# Fitting a nanobody to a ubiquitin-like domain from Stentor coeruleus

A protein face that mixes helix and strand poses two chemical problems: nonpolar side chains need close-fitting cover, while polar groups need partners to replace the water that binding removes. The target here, a ubiquitin-like domain-containing protein from Stentor coeruleus, presented such a face to a nanobody. All structures and binding outcomes were computed, and none was measured.

Target sequence, possibly one domain of the protein: MEIRIQPSEYFMSDPFTISVPYTETLENTFYTITLTLNNYQVKEMNLFYKGRKLGPMNAKLNTFGLSDGETVELRKASSSCCVLI

Starting nanobody: QVQLVESGGGLVQAGGSLRLSCVVSGSTFNVIGVGWYRQAPGKQRELVAAITDDDITIYVDSVKGRFTISKDNAKKTVYLQMNSLKPEDTADYFCNLKEKGYVIESVWGQGTQVTVSS

Computed backbone of the complex, before any changes:
């Protein structure tokens, strides 16, 4: 399965494509992405498909309804949003 | 403790071929993969190709179909076969090994220069 990764501006990267098995885990997919995006950690990354954050990390990619050639957004993972009372 | 040594660079005419080697020495743990990167003067270091520990290959569009990454686990060596070389492939080429840990850790080689003349 080829997936097009669209990074947010934080990652300072053009879009790129990865080829992973449909049964690959989300966690291993992040490790594959780190070979493309030098100097970033998995904990800095979230993947979104059609606006939905993908998870949990041990889930297989085939559980998210991804199709070959689809685009997934790579966004900066951040701390929980602060909620002020 | 992990060391990477690149070799195989040189001067070549456009349309020519080179094979780069990256020899990994030392003890490794939880290897993610090895990548070949390049850096032209005044530019950022960019990925060229990578191979994961599970033999998944990655290529940037500008080299796809011309370059082939491979590995020989017995020799602890990662190769980059570069065919149909263009002047824009001129750069210093580095290999990088990434390992899982508390954070992802990486080790760089010293680089090998590739110069493609027109």
């Amino acid at each position: 399965m080829e997936i097009r990764i669209q990074p947010s501006e934080y990652f300072m990267s053009d879009p790129f494509t990865i080829s992973v098995p449909y049964t690959e885990t989300l966690e291993n997919t992040f490790y594959t992405i780190t070979l493309t995006l030098n100097n970033y950690q998995v904990k800095e990354m979230n993947l979104f498909y059609k606006g939905r954050k993908l998870g949990p990390m041990n889930a297989k990619l085939n559980t998210f309804g991804l199709s070959d050639g689809e685009t997934v957004e790579l966004r900066k993972a951040s701390s929980s949003c602060c909620v002020l009372i | 403790q992990v060391q990477l040594v690149e070799s195989g660079g040189g001067l070549v005419q456009a349309g020519g071929s080179l094979r780069l080697s990256c020899v990994v020495s030392g003890s490794t743990f939880n290897v993610i993969g090895v990548g070949w990167y390049r850096q032209a003067p005044g530019k950022q270091r960019e990925l060229v190709a990578a191979i994961t520990d599970d033999d998944i290959t990655i290529y940037v569009d500008s080299v796809k179909g011309r370059f082939t990454i491979s590995k020989d686990n017995a020799k602890k060596t990662v190769y980059l076969q570069m065919n149909s070389l263009k002047p824009e492939d001129t750069a210093d080429y580095f290999c990088n090994l990434k390992e899982k840990g508390y954070v992802i850790e990486s080790v760089w080689g010293q680089g090998t220069q590739v110069t493609v003349s027109s």

Residues are numbered sequentially along each chain, without an antibody numbering scheme. The starting model centered on the target's helical L35, which met binder residues from all three complementarity-determining regions (CDRs), while the framework residue Y37 hydrogen-bonded to its backbone.

A script chose the substitutions, always in the binder. Each design was made from the incumbent, the best design so far, and its substitutions were carried forward only if it displaced that incumbent.

## 1. I104R

In CDR3, I104 lay against the target's Y31, T34 and Q41 and made a backbone hydrogen bond to Q41. For the I104R variant, predicted binding deteriorated. No reliable pose emerged, but a long, charged arginine was plausibly a poor replacement for compact nonpolar packing.

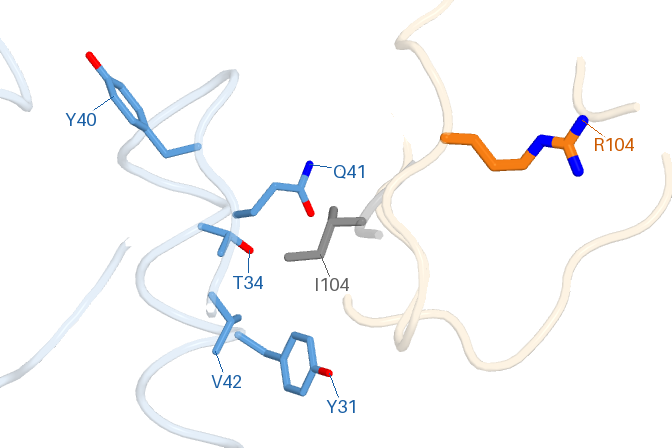
I104R overlaid on the earlier pose near target Y31, T34 and Q41, with the old side chain gray, the new one orange and target residues blue. Throughout, dashed lines are the polar contacts of just the one model drawn; the discussion ignores those that don't recur across predictions.

## 2. I32M and A50L

I32 in CDR1 touched the target's Y31 and L35, and A50 in CDR2 also touched L35. With I32M and A50L, affinity was expected to rise, and this design became the incumbent.

M32 rested on L35, while L50 only grazed L35 and T36. Elsewhere, the binder's Y37 gained a hydrogen bond to the backbone of target T36, and its D61 paired backbone to backbone with target P15. CDR3 lost packing on Y31 and T34, and binder E46 approached the like-charged target D14. The gain may have reflected a general reseating of the nanobody, and neither substitution could be credited alone.

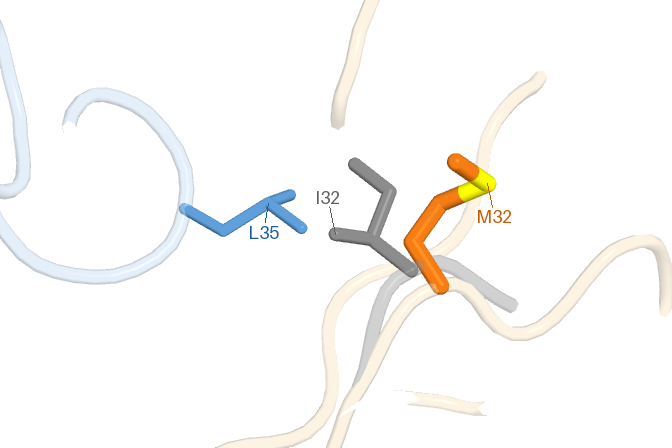
I32M beside target L35, with the old binder overlaid on the new pose.

## 3. I104R

In the new incumbent, I104 packed against target L35. Variant I104R was predicted to be affinity-lowering. The arginine found no lasting contact, so it apparently gave up hydrophobic packing without any polar compensation.

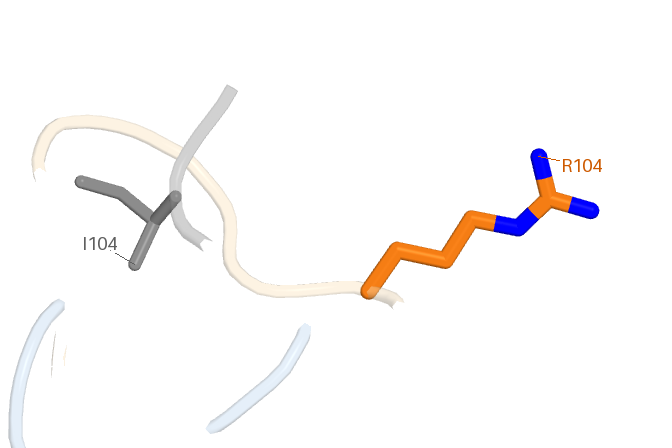
I104R with the old binder overlaid on the new pose and no target residue near enough to draw.

## 4. K98L and I104M

Both K98 and I104 in CDR3 leaned on target L35, and K98 also hydrogen-bonded to target N38. Relative to the incumbent, the double variant was predicted to bind far worse, and it could not be placed with confidence. Leucine cannot replace lysine's side-chain hydrogen bond, a likely cost, though methionine may have contributed too.

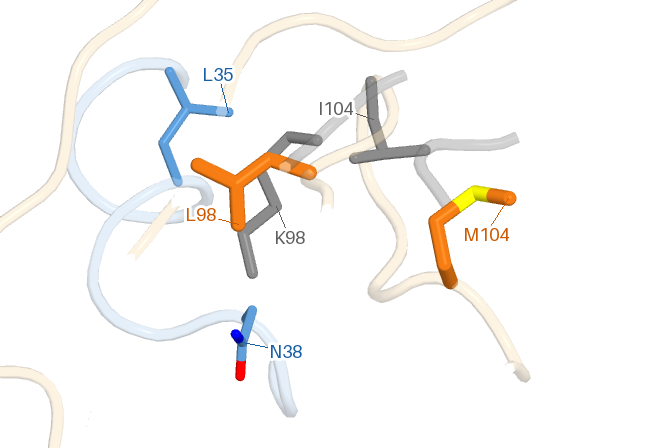
K98L and I104M near target L35 and N38.

## 5. D54G and S106N

D54 in CDR2 had no stable target contact, and S106 in CDR3 just brushed target N38. In the model, D54G and S106N left the binder holding the target more tightly, and both entered the incumbent.

G54 still made no steady contact and N106 still only brushed N38, but the binder's L50 now packed properly on target L35. Removing an acid once near target E24, or loosening the loop, may have helped. The local contacts did not explain the gain.

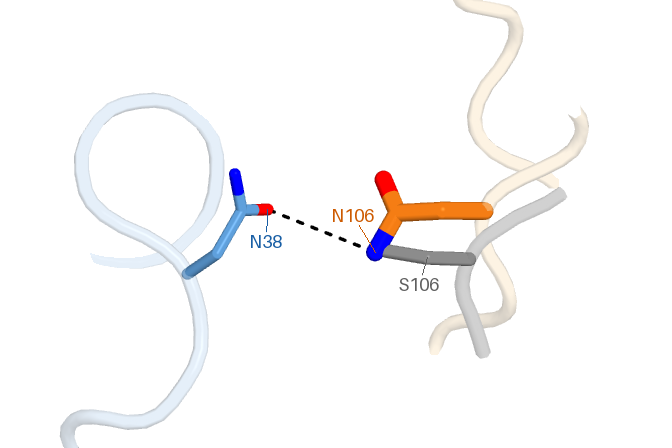
S106N beside target N38.

## 6. I104R

I104 still rested on target L35. For I104R in this background, predicted binding deteriorated sharply. Arginine again made no steady contact, and the binder's framework L47 lost its packing on target F16, suggesting that the disturbance spread beyond CDR3.

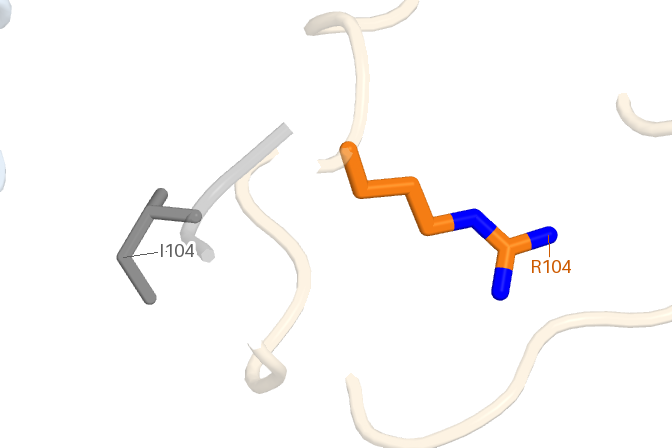
I104R, with the old binder superposed on the new pose and no target residue within drawing range.

## 7. M32F and I56L

M32 covered target L35, while I56 in CDR2 lay on the target's strand residue V20. With M32F and I56L, affinity was expected to fall steeply, and no dependable pose was found. Both substitutions preserved nonpolar character, so shape was the likelier problem: a rigid ring at one position, a shifted branch at the other, or both.

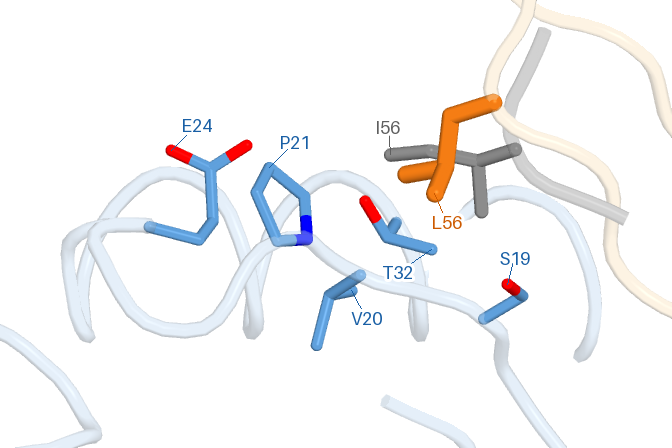
I56L among target S19, V20, P21, E24 and T32.

## 8. I56L and N106L

I56 packed on target V20, and N106 lay at the fringe of target N38. The variant with I56L and N106L was predicted to be strongly affinity-lowering and had no trustworthy pose. Its overlap with design 7 cast suspicion on I56L, although that substitution was never tested alone.

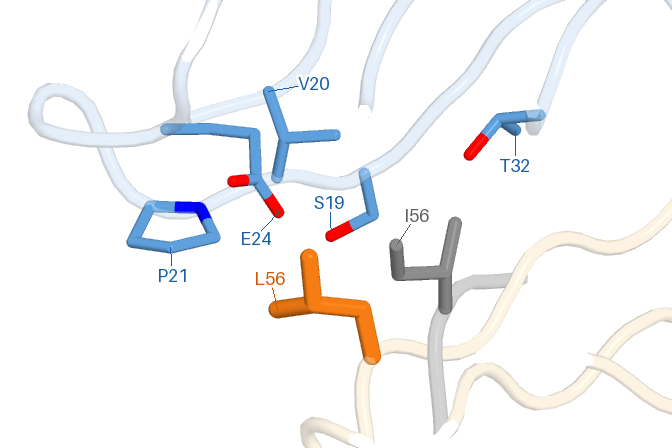
I56L near target V20 and neighboring S19 and P21.

## 9. I56S and Y59R

Along CDR2, I56 touched target V20 and Y59 formed a backbone-to-backbone hydrogen bond with target T17. Relative to the incumbent, I56S with Y59R was modelled as binding far worse.

Both contacts survived, and R59 added a salt bridge to target E2. However, binder Y37 lost its hydrogen bonds to the target's T36 backbone and N38. Neither the new bridge nor relief of the E46–D14 charge encounter appeared to repay that loss and the smaller nonpolar surface of serine.

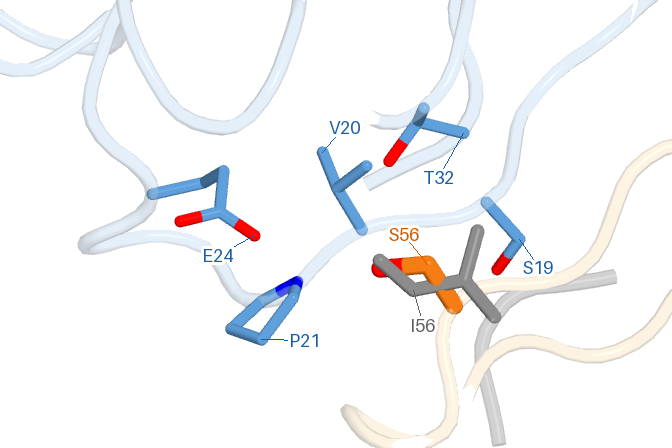
I56S near target S19, V20, P21 and E24.

## 10. M32I and N106S

M32 packed on target L35 and N106 lightly touched target N38; both reverted here to their starting residues. The pair left the binder with weaker predicted binding. I32 and S106 kept the same partners, so the contacts offered no explanation, and the cost could not be divided between them.

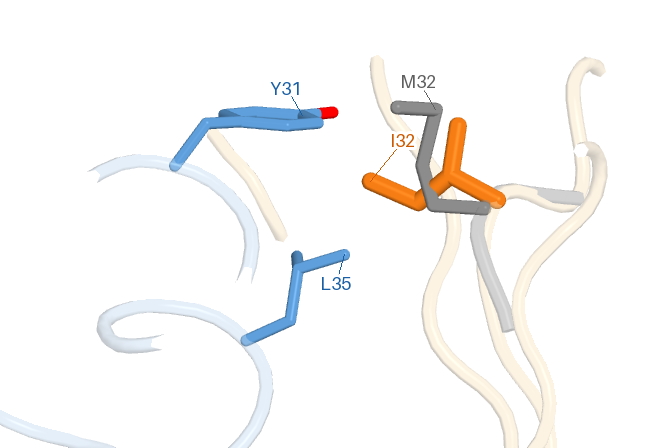
M32I beside target Y31 and L35.

## 11. K98V

K98 packed against target L35 and hydrogen-bonded to both the L35 backbone and N38. For the K98V variant, computed binding deteriorated greatly, with no convincing pose. This single substitution suggested that the site needed lysine's combination of a long aliphatic stem and a donor tip, neither of which valine supplies.

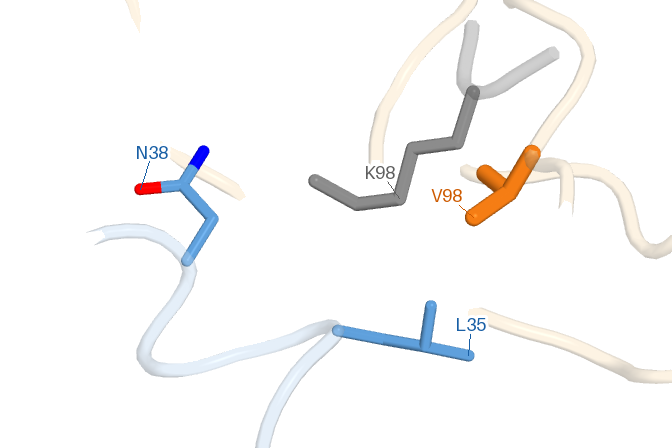
K98V near target L35 and N38.

## 12. T57L and Y59N

T57 and Y59 paired through their backbones with the target's S19 and T17, respectively, like neighboring strands in a sheet. With T57L and Y59N, affinity was expected to drop sharply, and the pose became uncertain. Backbone bonds require no particular side chain, but threonine and tyrosine both favor extended conformations, and their replacement may have unsettled the strand.

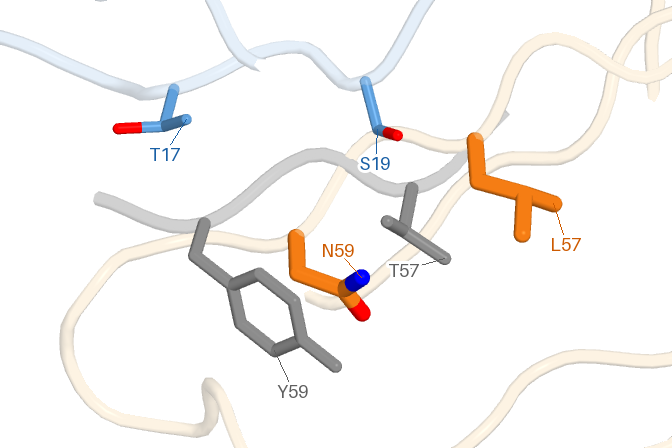
T57L and Y59N opposite target S19 and T17.

## 13. M32I and T52S

M32 lay on target L35, which T52 in CDR2 barely reached. The variant with M32I and T52S was predicted to be markedly affinity-lowering. The new residues retained those contacts, but binder I104 came away from L35. Small changes around this leucine may have loosened its enclosure, though neither was isolated.

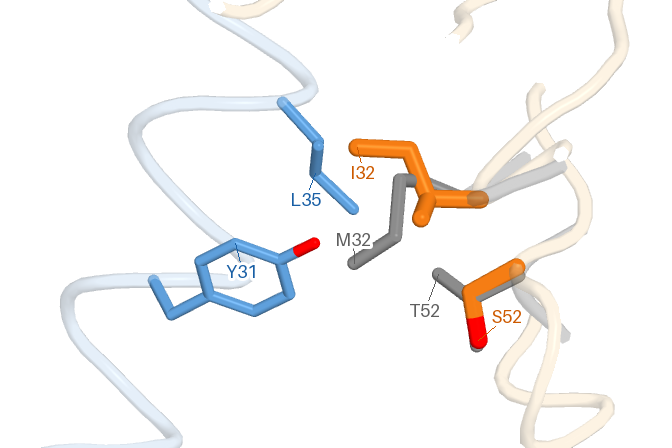
M32I and T52S near target Y31 and L35.

## 14. Y59E and I104V

Y59 bonded to the backbone of target T17, and I104 covered target L35. Relative to the incumbent, Y59E with I104V was predicted to bind much worse, and no pose could be assigned reliably. Glutamate might have been repelled by target E2, while the shorter valine might have fallen short of L35.

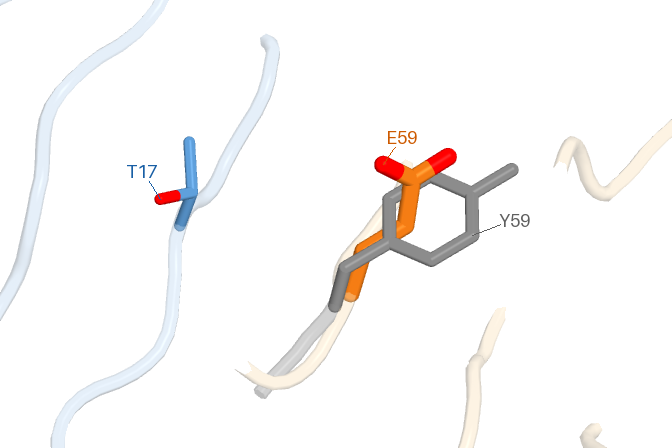
Y59E beside target T17.

## 15. Y59V and N106G

Y59 paired with the backbone of target T17, and N106 skimmed target N38. Together, Y59V and N106G left the modelled binder holding far less tightly.

V59 kept the backbone bond, while G106 had no steady contact. Binder I56 gained packing on target E24, but Y37 lost its bonds to target T36 and N38, and L47 left target F16. As in design 9, preserving the strand pairing apparently did not secure the framework contacts.

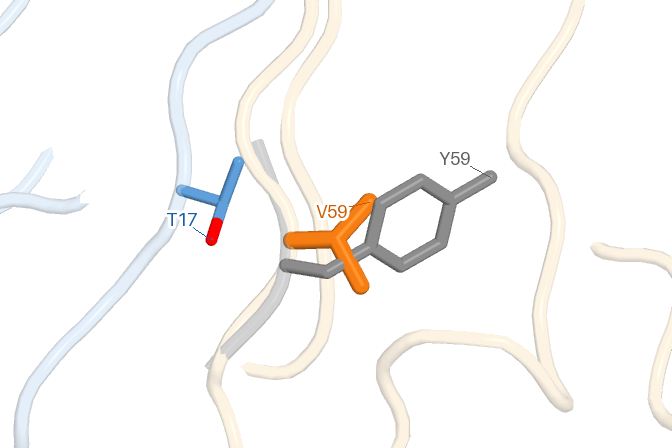
Y59V beside target T17.

## 16. K98W

K98 supplied packing on target L35 and hydrogen bonds to its backbone and to N38. For K98W, predicted binding worsened greatly, and no credible pose remained. Since valine had also fared badly, bulk alone was an unlikely explanation. Tryptophan's rigid ring presumably could not place a donor where lysine did.

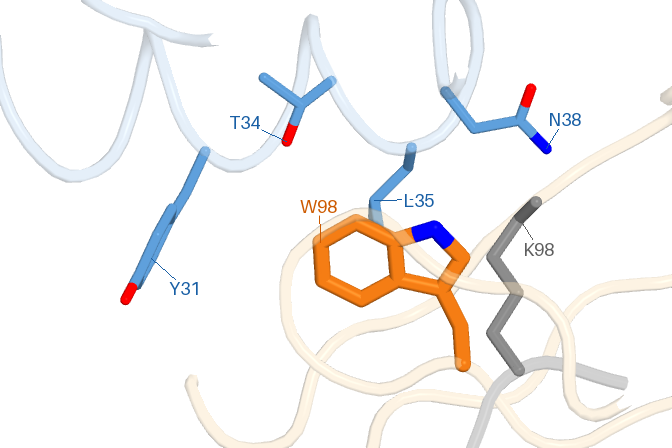
K98W among target Y31, T34, L35 and N38.

## 17. L50T and T52N

L50 packed on target L35, with T52 at the edge of the same residue. With L50T and T52N, affinity was expected to fall substantially, and the complex could not be modelled confidently. Together they probably made the surroundings of L35 too polar and withdrew some of its cover.

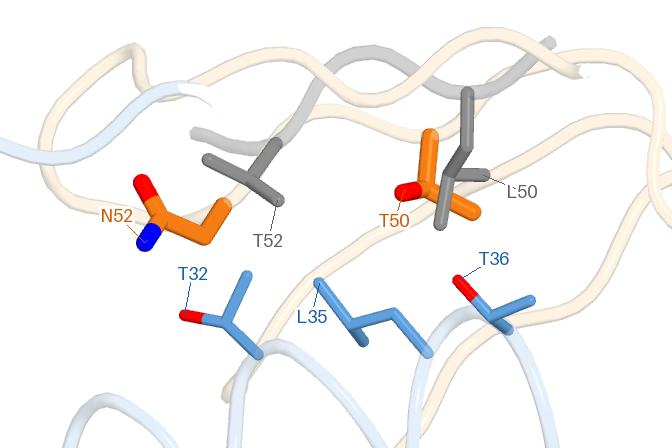
L50T and T52N near target T32, L35 and T36.

## 18. I58V

I58 in CDR2 touched the target's strand residues F16 and I18 and its helical T32. Variant I58V was predicted to be affinity-enhancing and became the incumbent.

V58 kept F16 and I18 but released T32, while binder L50 gained packing on target T36. Valine retains isoleucine's strand-favoring branch with one carbon fewer, and this trimming may have let CDR2 settle more closely against the helix.

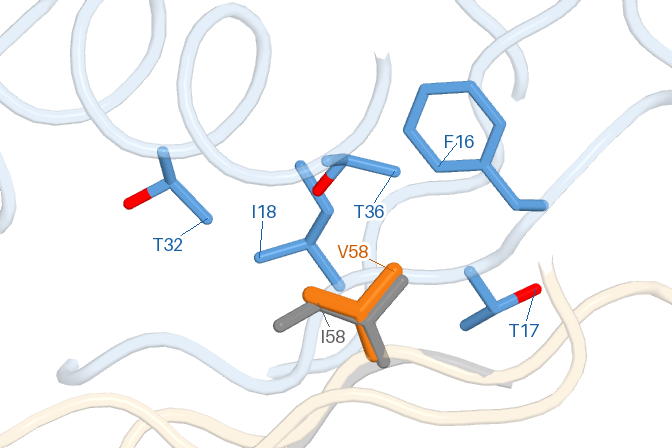
I58V among target F16, I18, T32 and T36.

## 19. L50Y

L50 now lay against both L35 and T36 of the target. Relative to the incumbent, L50Y was computed to bind far worse.

The pose shifted, and Y50 touched only L35. Binder L47 and V58 gained packing on L35, and K100 on target Y31, but Y37 lost its bonds to target T36 and N38. The ring was probably too large for the space, creating new packing at the expense of polar contacts.

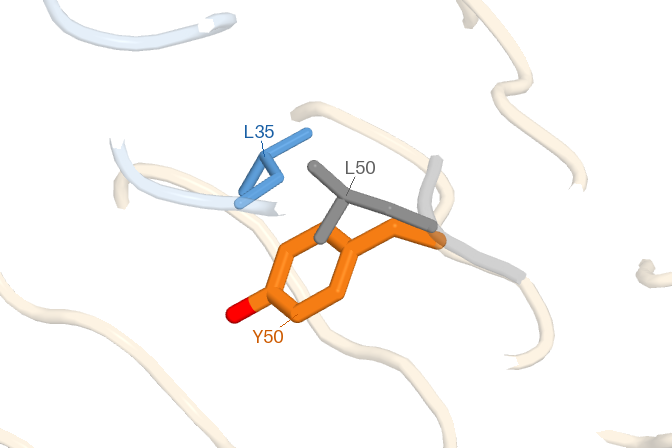
L50Y beside target L35, with the old binder overlaid on the new pose.

## What the target wanted from a binder

Design 18 was the best overall, carrying I32M, A50L, D54G, I58V and S106N. Its modelled interface was confident, and it was predicted to bind far better than the starting nanobody.

Final nanobody: QVQLVESGGGLVQAGGSLRLSCVVSGSTFNVMGVGWYRQAPGKQRELVALITDGDITVYVDSVKGRFTISKDNAKKTVYLQMNSLKPEDTADYFCNLKEKGYVIENVWGQGTQVTVSS

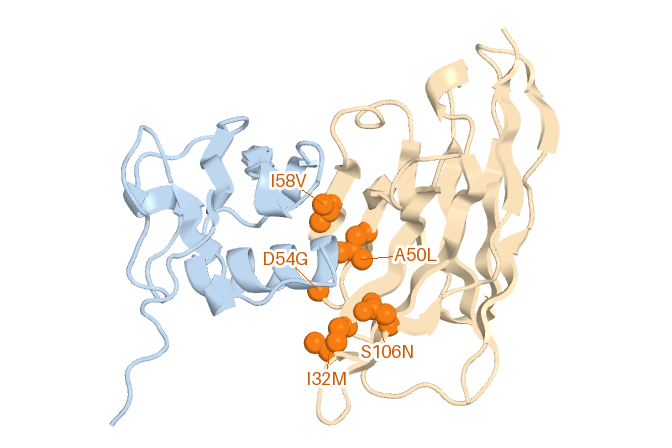
The final complex, with the target pale blue, the binder pale orange and side chains that differ from the start as orange spheres.

The predictions favored enclosing target L35 with aliphatic side chains: the binder's M32, L50 and I104, together with the stem of K98. They also favored donors at the helix's end, where K98 and Y37 bonded to the L35 backbone and N38, and Y37 to the T36 backbone.

Along the target's strand, the preferred arrangement paired the backbones of binder T57 and Y59 with S19 and T17. It placed binder I56 on V20, the compact V58 on F16 and I18, and L47 on F16 and T36. Binder D61 and K64 added salt bridges to target R4 and E2, though neither was varied.

Single substitutions argued against arginine at binder position 104, valine or tryptophan at 98, and tyrosine at 50. Changes at 56 and 59 were also disfavored, but only ever in combinations. Overall, the predictions favored close fit over added bulk, and new contacts did not compensate in designs that lost the Y37 hydrogen bonds.